User: The target is an MmcQ/YjbR family DNA-binding protein from Actinomycetes.

Target sequence: MNRARAIALGLPEATEADHHGIASFRVRGKIFATVPDDRHLRIMLDENGIRSVTAEFPSVCHEYYWGEKLACVVVAIEAASTGLLRELLEDAYRRKAPVSLARQINIAEHEH

Starting minibinder: NRRRRLRRIARRYLRRILAILERRGLAEQADIIEDFLDDVDDDDDPEYYTERNVAEFERRYRRLAQ

Structure prediction before any mutation:
Amino acid sequence: MNRARAIALGLPEATEADHHGIASFRVRGKIFATVPDDRHLRIMLDENGIRSVTAEFPSVCHEYYWGEKLACVVVAIEAASTGLLRELLEDAYRRKAPVSLARQINIAEHEH
Amino acid sequence: NRRRRLRRIARRYLRRILAILERRGLAEQADIIEDFLDDVDDDDDPEYYTERNVAEFERRYRRLAQ
């Protein structure tokens, strides 16, 4: 849990809010991930991203539906590598963050 | 047109669902509905919210409102 939280809050202007005991990670008020319990992370990817990561890592994560709408990916934190967690959290963050903040992540990745 | 109307109807039901979920403390579902509302507000393609999706939102709202 601390590993996932550290990654999420390390993103530019990311904040943590409590919602009836459920932590949420937000940028400029928009939600990109939540922590339903100590072992799982819900990551707000688009449908293509959800399907891709669940197809590649089916023992680590699964699709989550609200009714018939594909809503998010659920990730078992202890089963996921730090690299995978970072990739998914950054992808969800980019969907919600303004372009100027999202660019800061891309620049940091290319400086090496 | 019909697609813009479907988007407005979807937004209306999603807001109503969110209000009920918030009052009941159903945080996990409320967070999902907030994500959906972000998509409605950011998405410029009305086909994203189909008659099927809107009907699903209506059914779930009616069940919650009981």

Advisor: All the structures and outcomes here are predictions from a model, and none has been checked by experiment.

User: The first trial changes binder Ala27 to Ile. What happens?

Advisor: It ranks far worse, so the starting design remains the incumbent. Ala27 lies in a loop against target His19, His20 and Ile22. With isoleucine, the binder cannot be placed reliably. A bulkier, branched side chain may not fit here, though there are no dependable new contacts to confirm that.

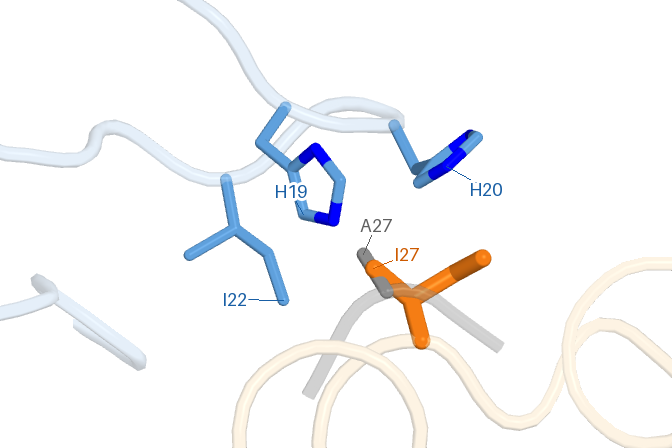
Binder Ala27 to Ile, with the old side chain gray, the new one orange, and target His19, His20 and Ile22 blue. The close-ups each come from a single predicted structure, whose polar contacts are dashed; the text goes by what most predictions agree on, which may be fewer bonds.

User: What about changing binder Ile17 to Val, Glu28 to Phe, Phe36 to Met and Asp42 to Gln together?

Advisor: The calculation disfavors the set, and it is dropped. Val17 still meets target Trp66. Phe28 touches target Arg42 and Tyr64, but gives up target Ile22 and the salt bridge to that arginine. Met36 keeps target Trp66 and Lys69 while losing Ala71, and Gln42 cannot retain the salt bridge to target Lys30. The lost charge pairs may matter, but no single replacement can be blamed.

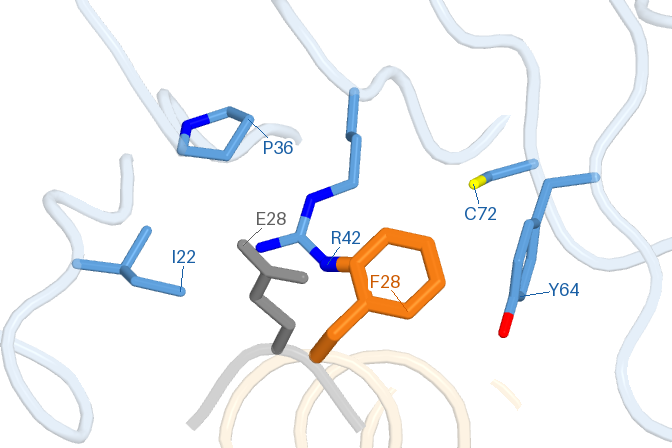
Binder Glu28 to Phe, with target Ile22, Pro36, Arg42, Tyr64 and Cys72.

User: And binder Phe36 to His alone?

Advisor: The modelled interface deteriorates sharply, so Phe36 stays. From the second helix, its ring rests against target Trp66, Lys69 and Ala71, whereas the histidine variant has no credible bound arrangement. This patch probably suits a nonpolar side chain better than a smaller, polar ring.

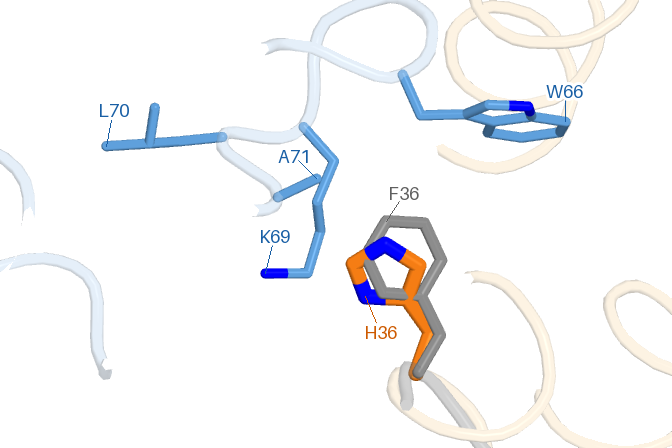
Binder Phe36 to His, overlaid on the earlier pose near target Trp66, Lys69, Leu70 and Ala71.

User: How does binder Glu28 to Arg fare?

Advisor: It is predicted to bind much worse and is discarded. The loop glutamate touches target Ile22 and forms a salt bridge with target Arg42. The variant's placement is uncertain, but putting a positive charge beside that arginine plausibly turns attraction into repulsion.

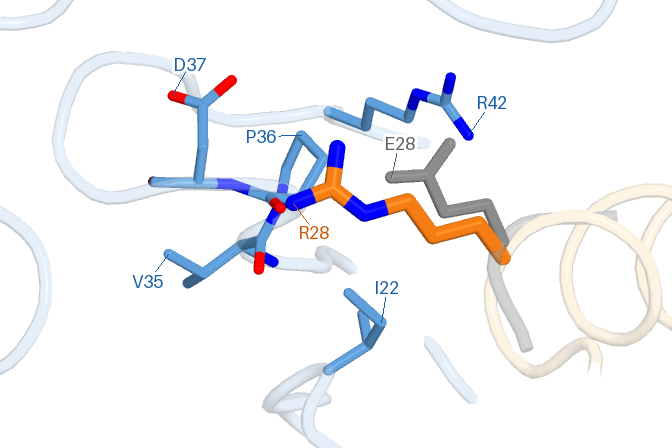
Binder Glu28 to Arg, overlaid on the earlier pose near target Ile22, Pro36, Asp37 and Arg42.

User: What does binder Asp44 to Arg do?

Advisor: It ranks better and becomes the incumbent. The loop aspartate has no consistent partner, while arginine lies along target Arg95 and Lys96 and hydrogen-bonds to the Arg95 backbone. Binder Asp45 also gains a salt bridge to target Lys69, although binder Glu22 stops packing against target His19. Arginine's reach and hydrogen bonding apparently outweigh the nearby positive charges of target Lys30, Arg95 and Lys96.

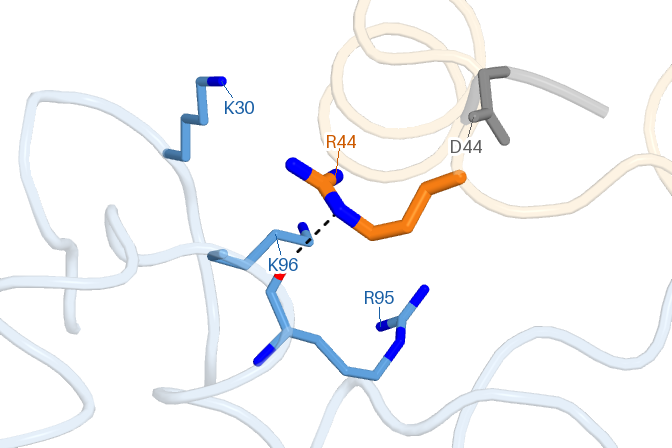
Binder Asp44 to Arg, with the old binder overlaid on the new pose near target Lys30, Arg95 and Lys96.

User: With Arg44 in place, what about binder Phe57 to Ala?

Advisor: This is predicted to weaken binding and is not kept. Phe57, in the third helix, leans on target Trp66, while alanine makes no lasting contact. Losing that nonpolar cover is a likely cost. Binder Glu34 also slips off target Ile31.

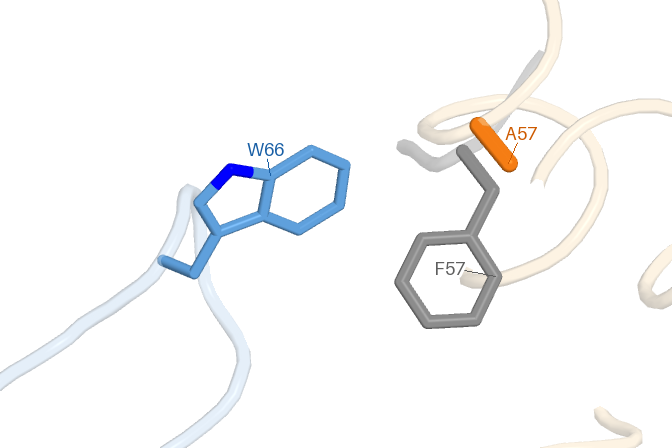
Binder Phe57 to Ala, beside target Trp66.

User: And binder Asp38 to Asn?

Advisor: The ranking is about the same, and the incumbent stands. Both side chains sit against target Lys30 from the second helix, suggesting that this contact does not need a negative charge. Binder Glu22 loses its hydrogen bond to target His19 at no evident cost.

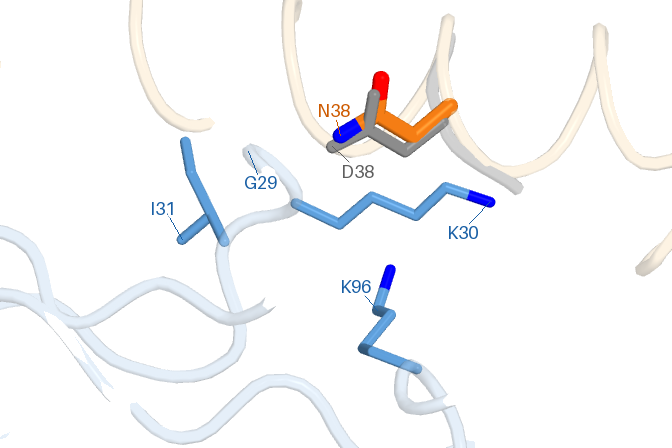
Binder Asp38 to Asn, with target Gly29, Lys30, Ile31 and Lys96.

User: What comes of binder Ile32 to Tyr?

Advisor: The design ranks worse, so Ile32 remains. This second-helix isoleucine nestles against target Tyr64, Trp66 and Ala71. Tyrosine keeps those partners, adds target Arg42, Met44 and Cys72, and hydrogen-bonds to that arginine. Binder Glu34 loses target Ile31, but the contacts do not clearly explain the decline. Touching more residues is no guarantee of a better design.

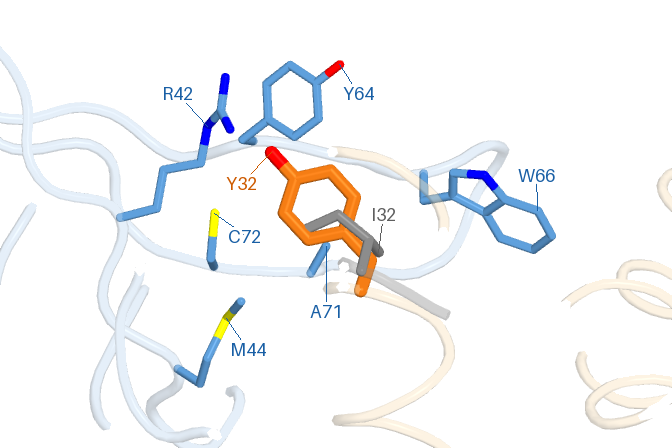
Binder Ile32 to Tyr, among target Arg42, Met44, Tyr64, Trp66, Ala71 and Cys72.

User: Suppose the binder takes Glu28 to Leu, Phe57 to Tyr, Arg59 to Lys and Arg60 to Ser at once?

Advisor: The modelled interface improves, and all four replacements enter the incumbent. Leu28 gives up the salt bridge to target Arg42, but packs against target Ile22, Pro36 and Arg42 and hydrogen-bonds to the last through its own backbone. In the third helix, Tyr57 leaves target Trp66 and only grazes Lys69, Lys59 loses a faint contact with target Glu68, and Ser60 adds a hydrogen bond to target Trp66. Binder Leu21 and Gln29 also settle against that tryptophan, while some hydrogen bonds elsewhere disappear. Better packing may be responsible, but the credit belongs to the set.

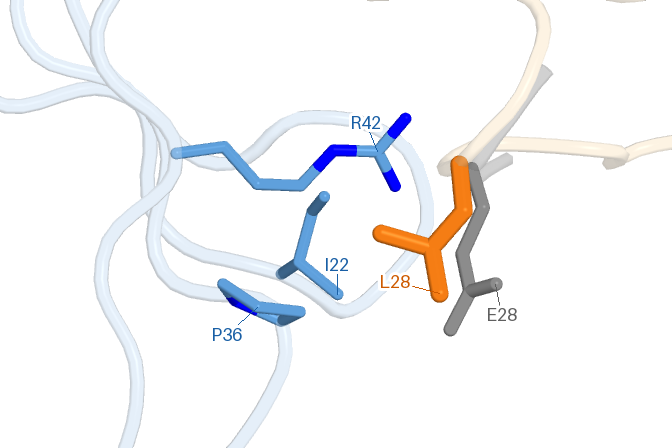
Binder Glu28 to Leu, with target Ile22, Pro36 and Arg42.

User: How about binder Glu56 to Arg?

Advisor: It is strongly disfavored by the calculation and goes no further. Glu56, in the third helix, touches target Gly67, whereas arginine forms a salt bridge with target Glu68. That looks attractive, but binder Leu21 leaves target Trp66 and binder Leu28 loses its backbone bond to target Arg42, even as polar contacts to target His19 and Arg26 appear. The binder may shift unfavorably, though the size of the drop is unexplained.

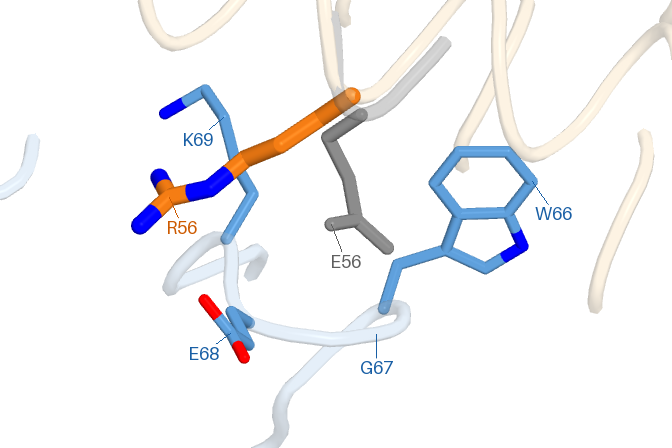
Binder Glu56 to Arg, near target Trp66, Gly67, Glu68 and Lys69.

User: What happens with binder Asp39 to Leu?

Advisor: Binding is predicted to strengthen, and Leu39 is carried forward. This second-helix position trades a salt bridge with target Arg95 for packing against both Arg95 and Lys96. Binder Asp38 and Arg44 also gain contact with that lysine, Arg44 bonding to its backbone. Arginine and lysine have long hydrocarbon stems, which probably offer leucine a useful nonpolar surface.

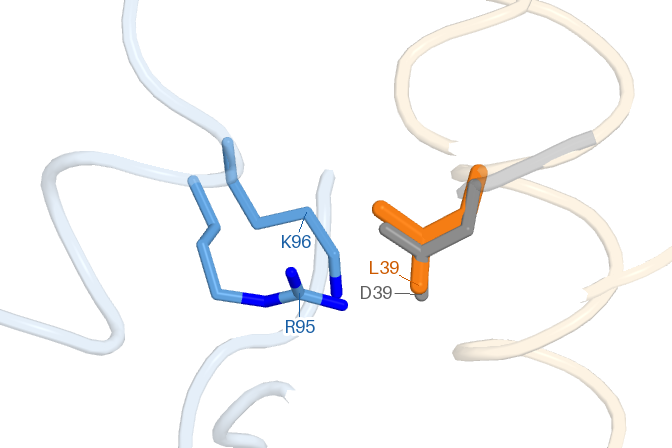
Binder Asp39 to Leu, beside target Arg95 and Lys96.

User: And binder Leu28 to His?

Advisor: That ranks worse, leaving Leu28 in place. Histidine meets the same target residues, Ile22, Pro36 and Arg42, but the backbone hydrogen bond to that arginine disappears. Binder Arg44 also loses its hold on target Lys96. Leucine's shape and nonpolar character may seat the loop better.

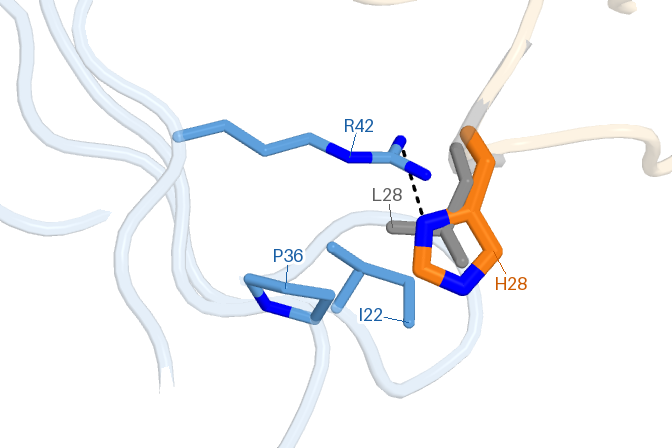
Binder Leu28 to His, with target Ile22, Pro36 and Arg42.

User: What does binder Glu56 to Pro give?

Advisor: A design predicted to bind far worse, so the incumbent is unchanged. Glu56 only brushes target Glu68, yet with proline no trustworthy complex emerges. Proline lacks the backbone hydrogen-bond donor a helix needs, so it probably disrupts the binder's third helix.

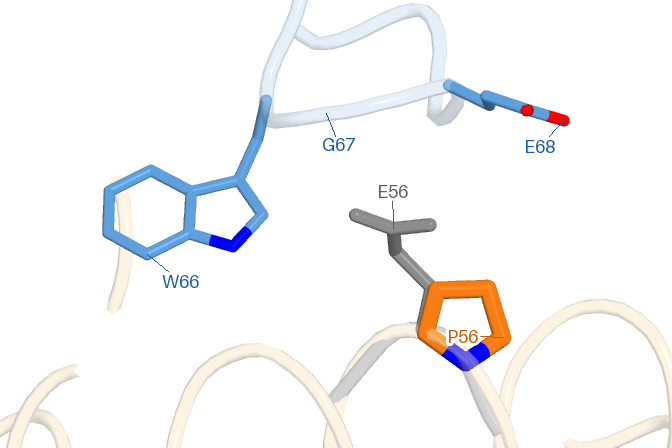
Binder Glu56 to Pro, overlaid on the earlier pose near target Trp66, Gly67 and Glu68.

User: And binder Glu56 to Phe?

Advisor: The calculation favors it, making this the new incumbent. Where glutamate hardly reaches target Glu68, phenylalanine spreads across target Trp66, Gly67, Glu68 and Lys69. Binder Asp31 also regains a backbone hydrogen bond to target His19. This turn in the target seems to reward nonpolar cover more than the charge pairing arginine offers.

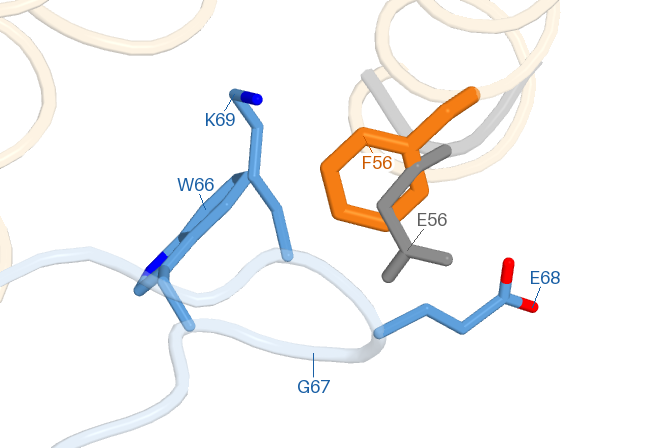
Binder Glu56 to Phe, near target Trp66, Gly67, Glu68 and Lys69.

User: What is the effect of binder Glu34 to Gln?

Advisor: The modelled interface deteriorates, and Glu34 is retained. Both residues touch target Ile31 from the second helix, but only glutamate forms a salt bridge with target Arg26. Since their sizes are so similar, the charge is the likely difference, although contacts around target His19 also rearrange and binder Leu28 loses its backbone bond to target Arg42.

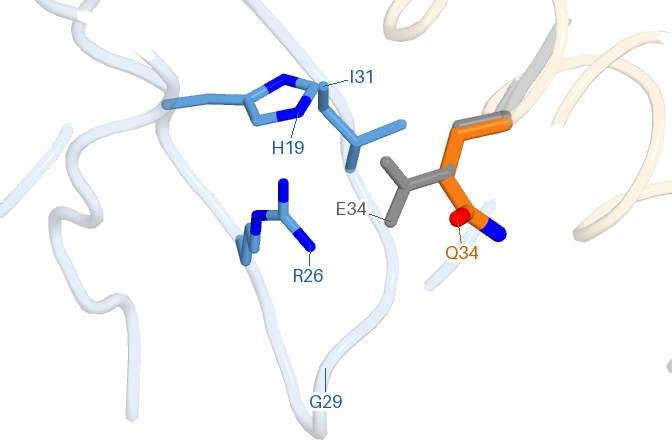
Binder Glu34 to Gln, with target His19, Arg26, Gly29 and Ile31.

User: How does binder Ile32 to Tyr fare on the present incumbent?

Advisor: It comes out roughly level and is not adopted. Ile32 now touches target Arg42, Met44, Tyr64, Trp66, Ala71 and Cys72, of which tyrosine keeps Tyr64, Trp66 and Ala71. Gains elsewhere, including a salt bridge from binder Asp35 to target Arg95, may offset the losses. The replacement's effect seems to depend on the surrounding design, but tyrosine helps in neither setting.

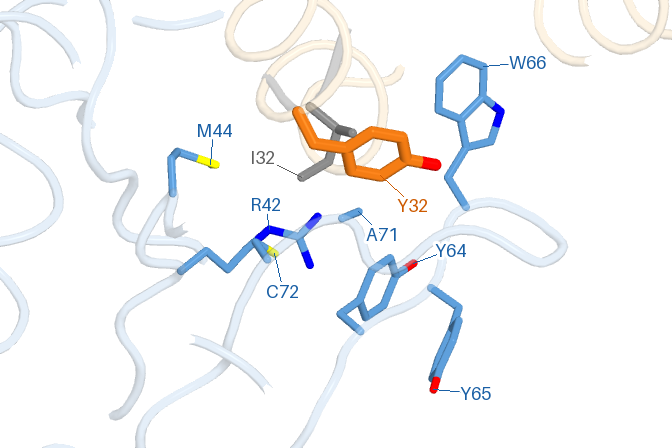
Binder Ile32 to Tyr, among target Arg42, Met44, Tyr64, Trp66, Ala71 and Cys72.

User: What about binder Arg44 to Glu?

Advisor: It is predicted to weaken binding greatly, so Arg44 stays. The arginine hydrogen-bonds to the backbone of target Arg95, Lys96 and Ala97, while glutamate finds no stable partner. Binder Leu39 also loses target Lys96. Like the original aspartate, glutamate cannot donate hydrogen bonds to backbone carbonyls, which may be why neither acid suits this spot despite its positive surroundings.

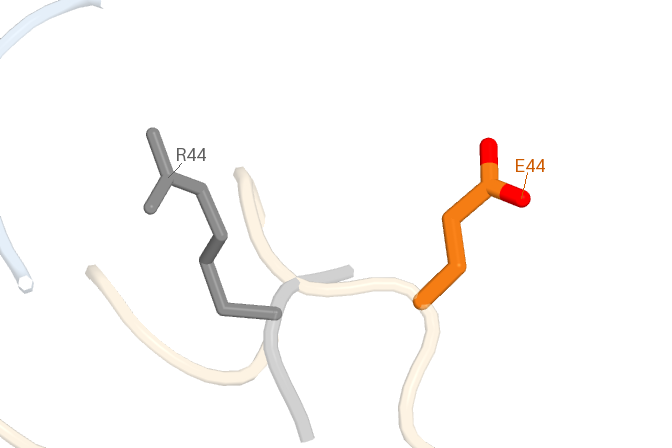
Binder Arg44 to Glu, with the old binder overlaid on the new pose and no target residue near enough to draw.

User: And binder Phe56 to Leu?

Advisor: Predicted binding is essentially unchanged, and the incumbent keeps Phe56. Leucine holds on to target Trp66 and Lys69 but no longer covers Gly67 and Glu68. This suggests that nonpolar packing matters more here than an aromatic ring.

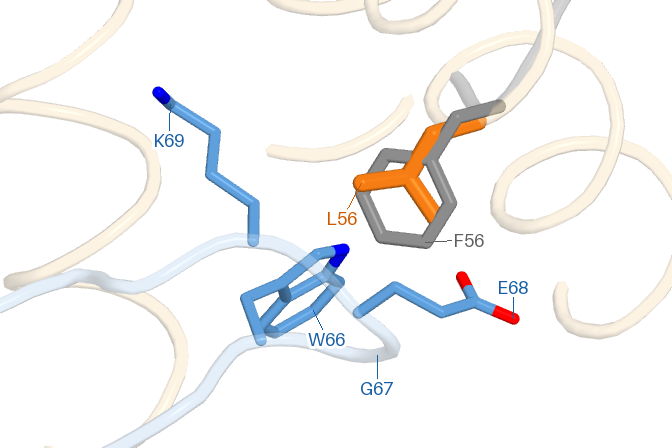
Binder Phe56 to Leu, near target Trp66, Gly67, Glu68 and Lys69.

User: What if the binder combines Ile17 to Leu, Ala30 to Pro, Asp35 to Glu and Asp45 to Leu?

Advisor: The combination ranks far worse and is rejected. Leu17 still touches target Trp66. Pro30 presses on target His19 and His20, where alanine only skims His19. Glu35 keeps target Met44 and Lys96 and adds a salt bridge to Arg95, while Leu45 loses the loop's salt bridge to that same arginine. Binder Ala27 comes away from target His20 and Ile22, and binder Leu28 from target Pro36. Proline at the start of the second helix might displace the adjoining loop, but this trial cannot separate the four effects.

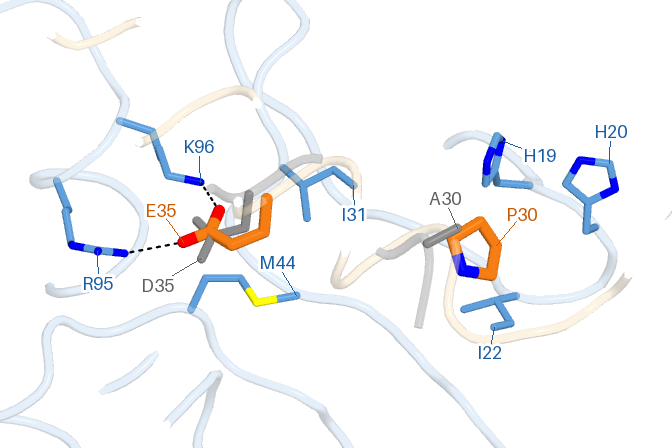
Binder Asp35 to Glu and Ala30 to Pro, with target His19, His20, Ile22, Met44, Arg95 and Lys96.

User: Which design is best overall?

Advisor: It is the incumbent carrying Glu28 to Leu, Asp39 to Leu, Asp44 to Arg, Glu56 to Phe, Phe57 to Tyr, Arg59 to Lys and Arg60 to Ser. It ranks far better than the start, and its interface is predicted with confidence.

Final sequence: NRRRRLRRIARRYLRRILAILERRGLALQADIIEDFLDLVDDDRDPEYYTERNVAFYEKSYRRLAQ

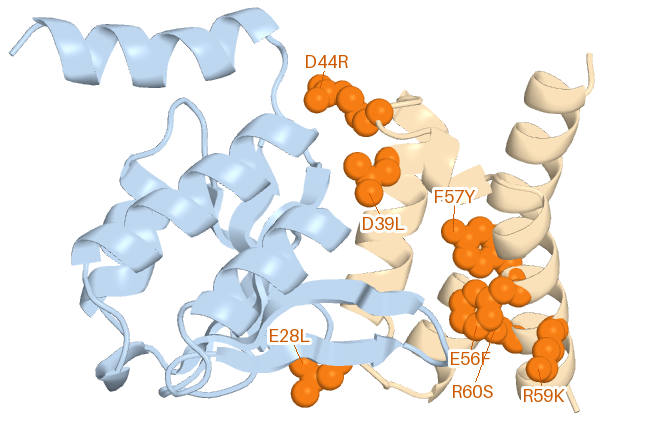
The whole final complex, with the target pale blue, the binder pale orange, and side chains that differ from the start as orange spheres.

User: What does this target want from a binder?

Advisor: The predictions favor nonpolar packing around target Tyr64, Trp66, Lys69 and Ala71, supplied by binder Ile32, Phe36 and either phenylalanine or leucine at 56. In the binder's first loop, they favor a small alanine at 27, against target His20 and Ile22, and leucine over histidine at 28, beside target Pro36 and Arg42.

Around the target's positive residues, the preference depends on position. Binder Glu34 is favored as a charged partner for target Arg26, while binder position 38 tolerates a neutral amide. Near target Arg95 and Lys96, the predictions prefer binder Leu39 against the side chains and binder Arg44 bonding to the backbone.

On the binder, they argue against isoleucine at 27, arginine at 28, histidine at 36, an acid at 44, and arginine or proline at 56. Trimming Phe57 to alanine is also disfavored, and enlarging Ile32 to tyrosine brings no gain. An added salt bridge or a wider set of contacts is best judged by what happens to the whole modelled interface.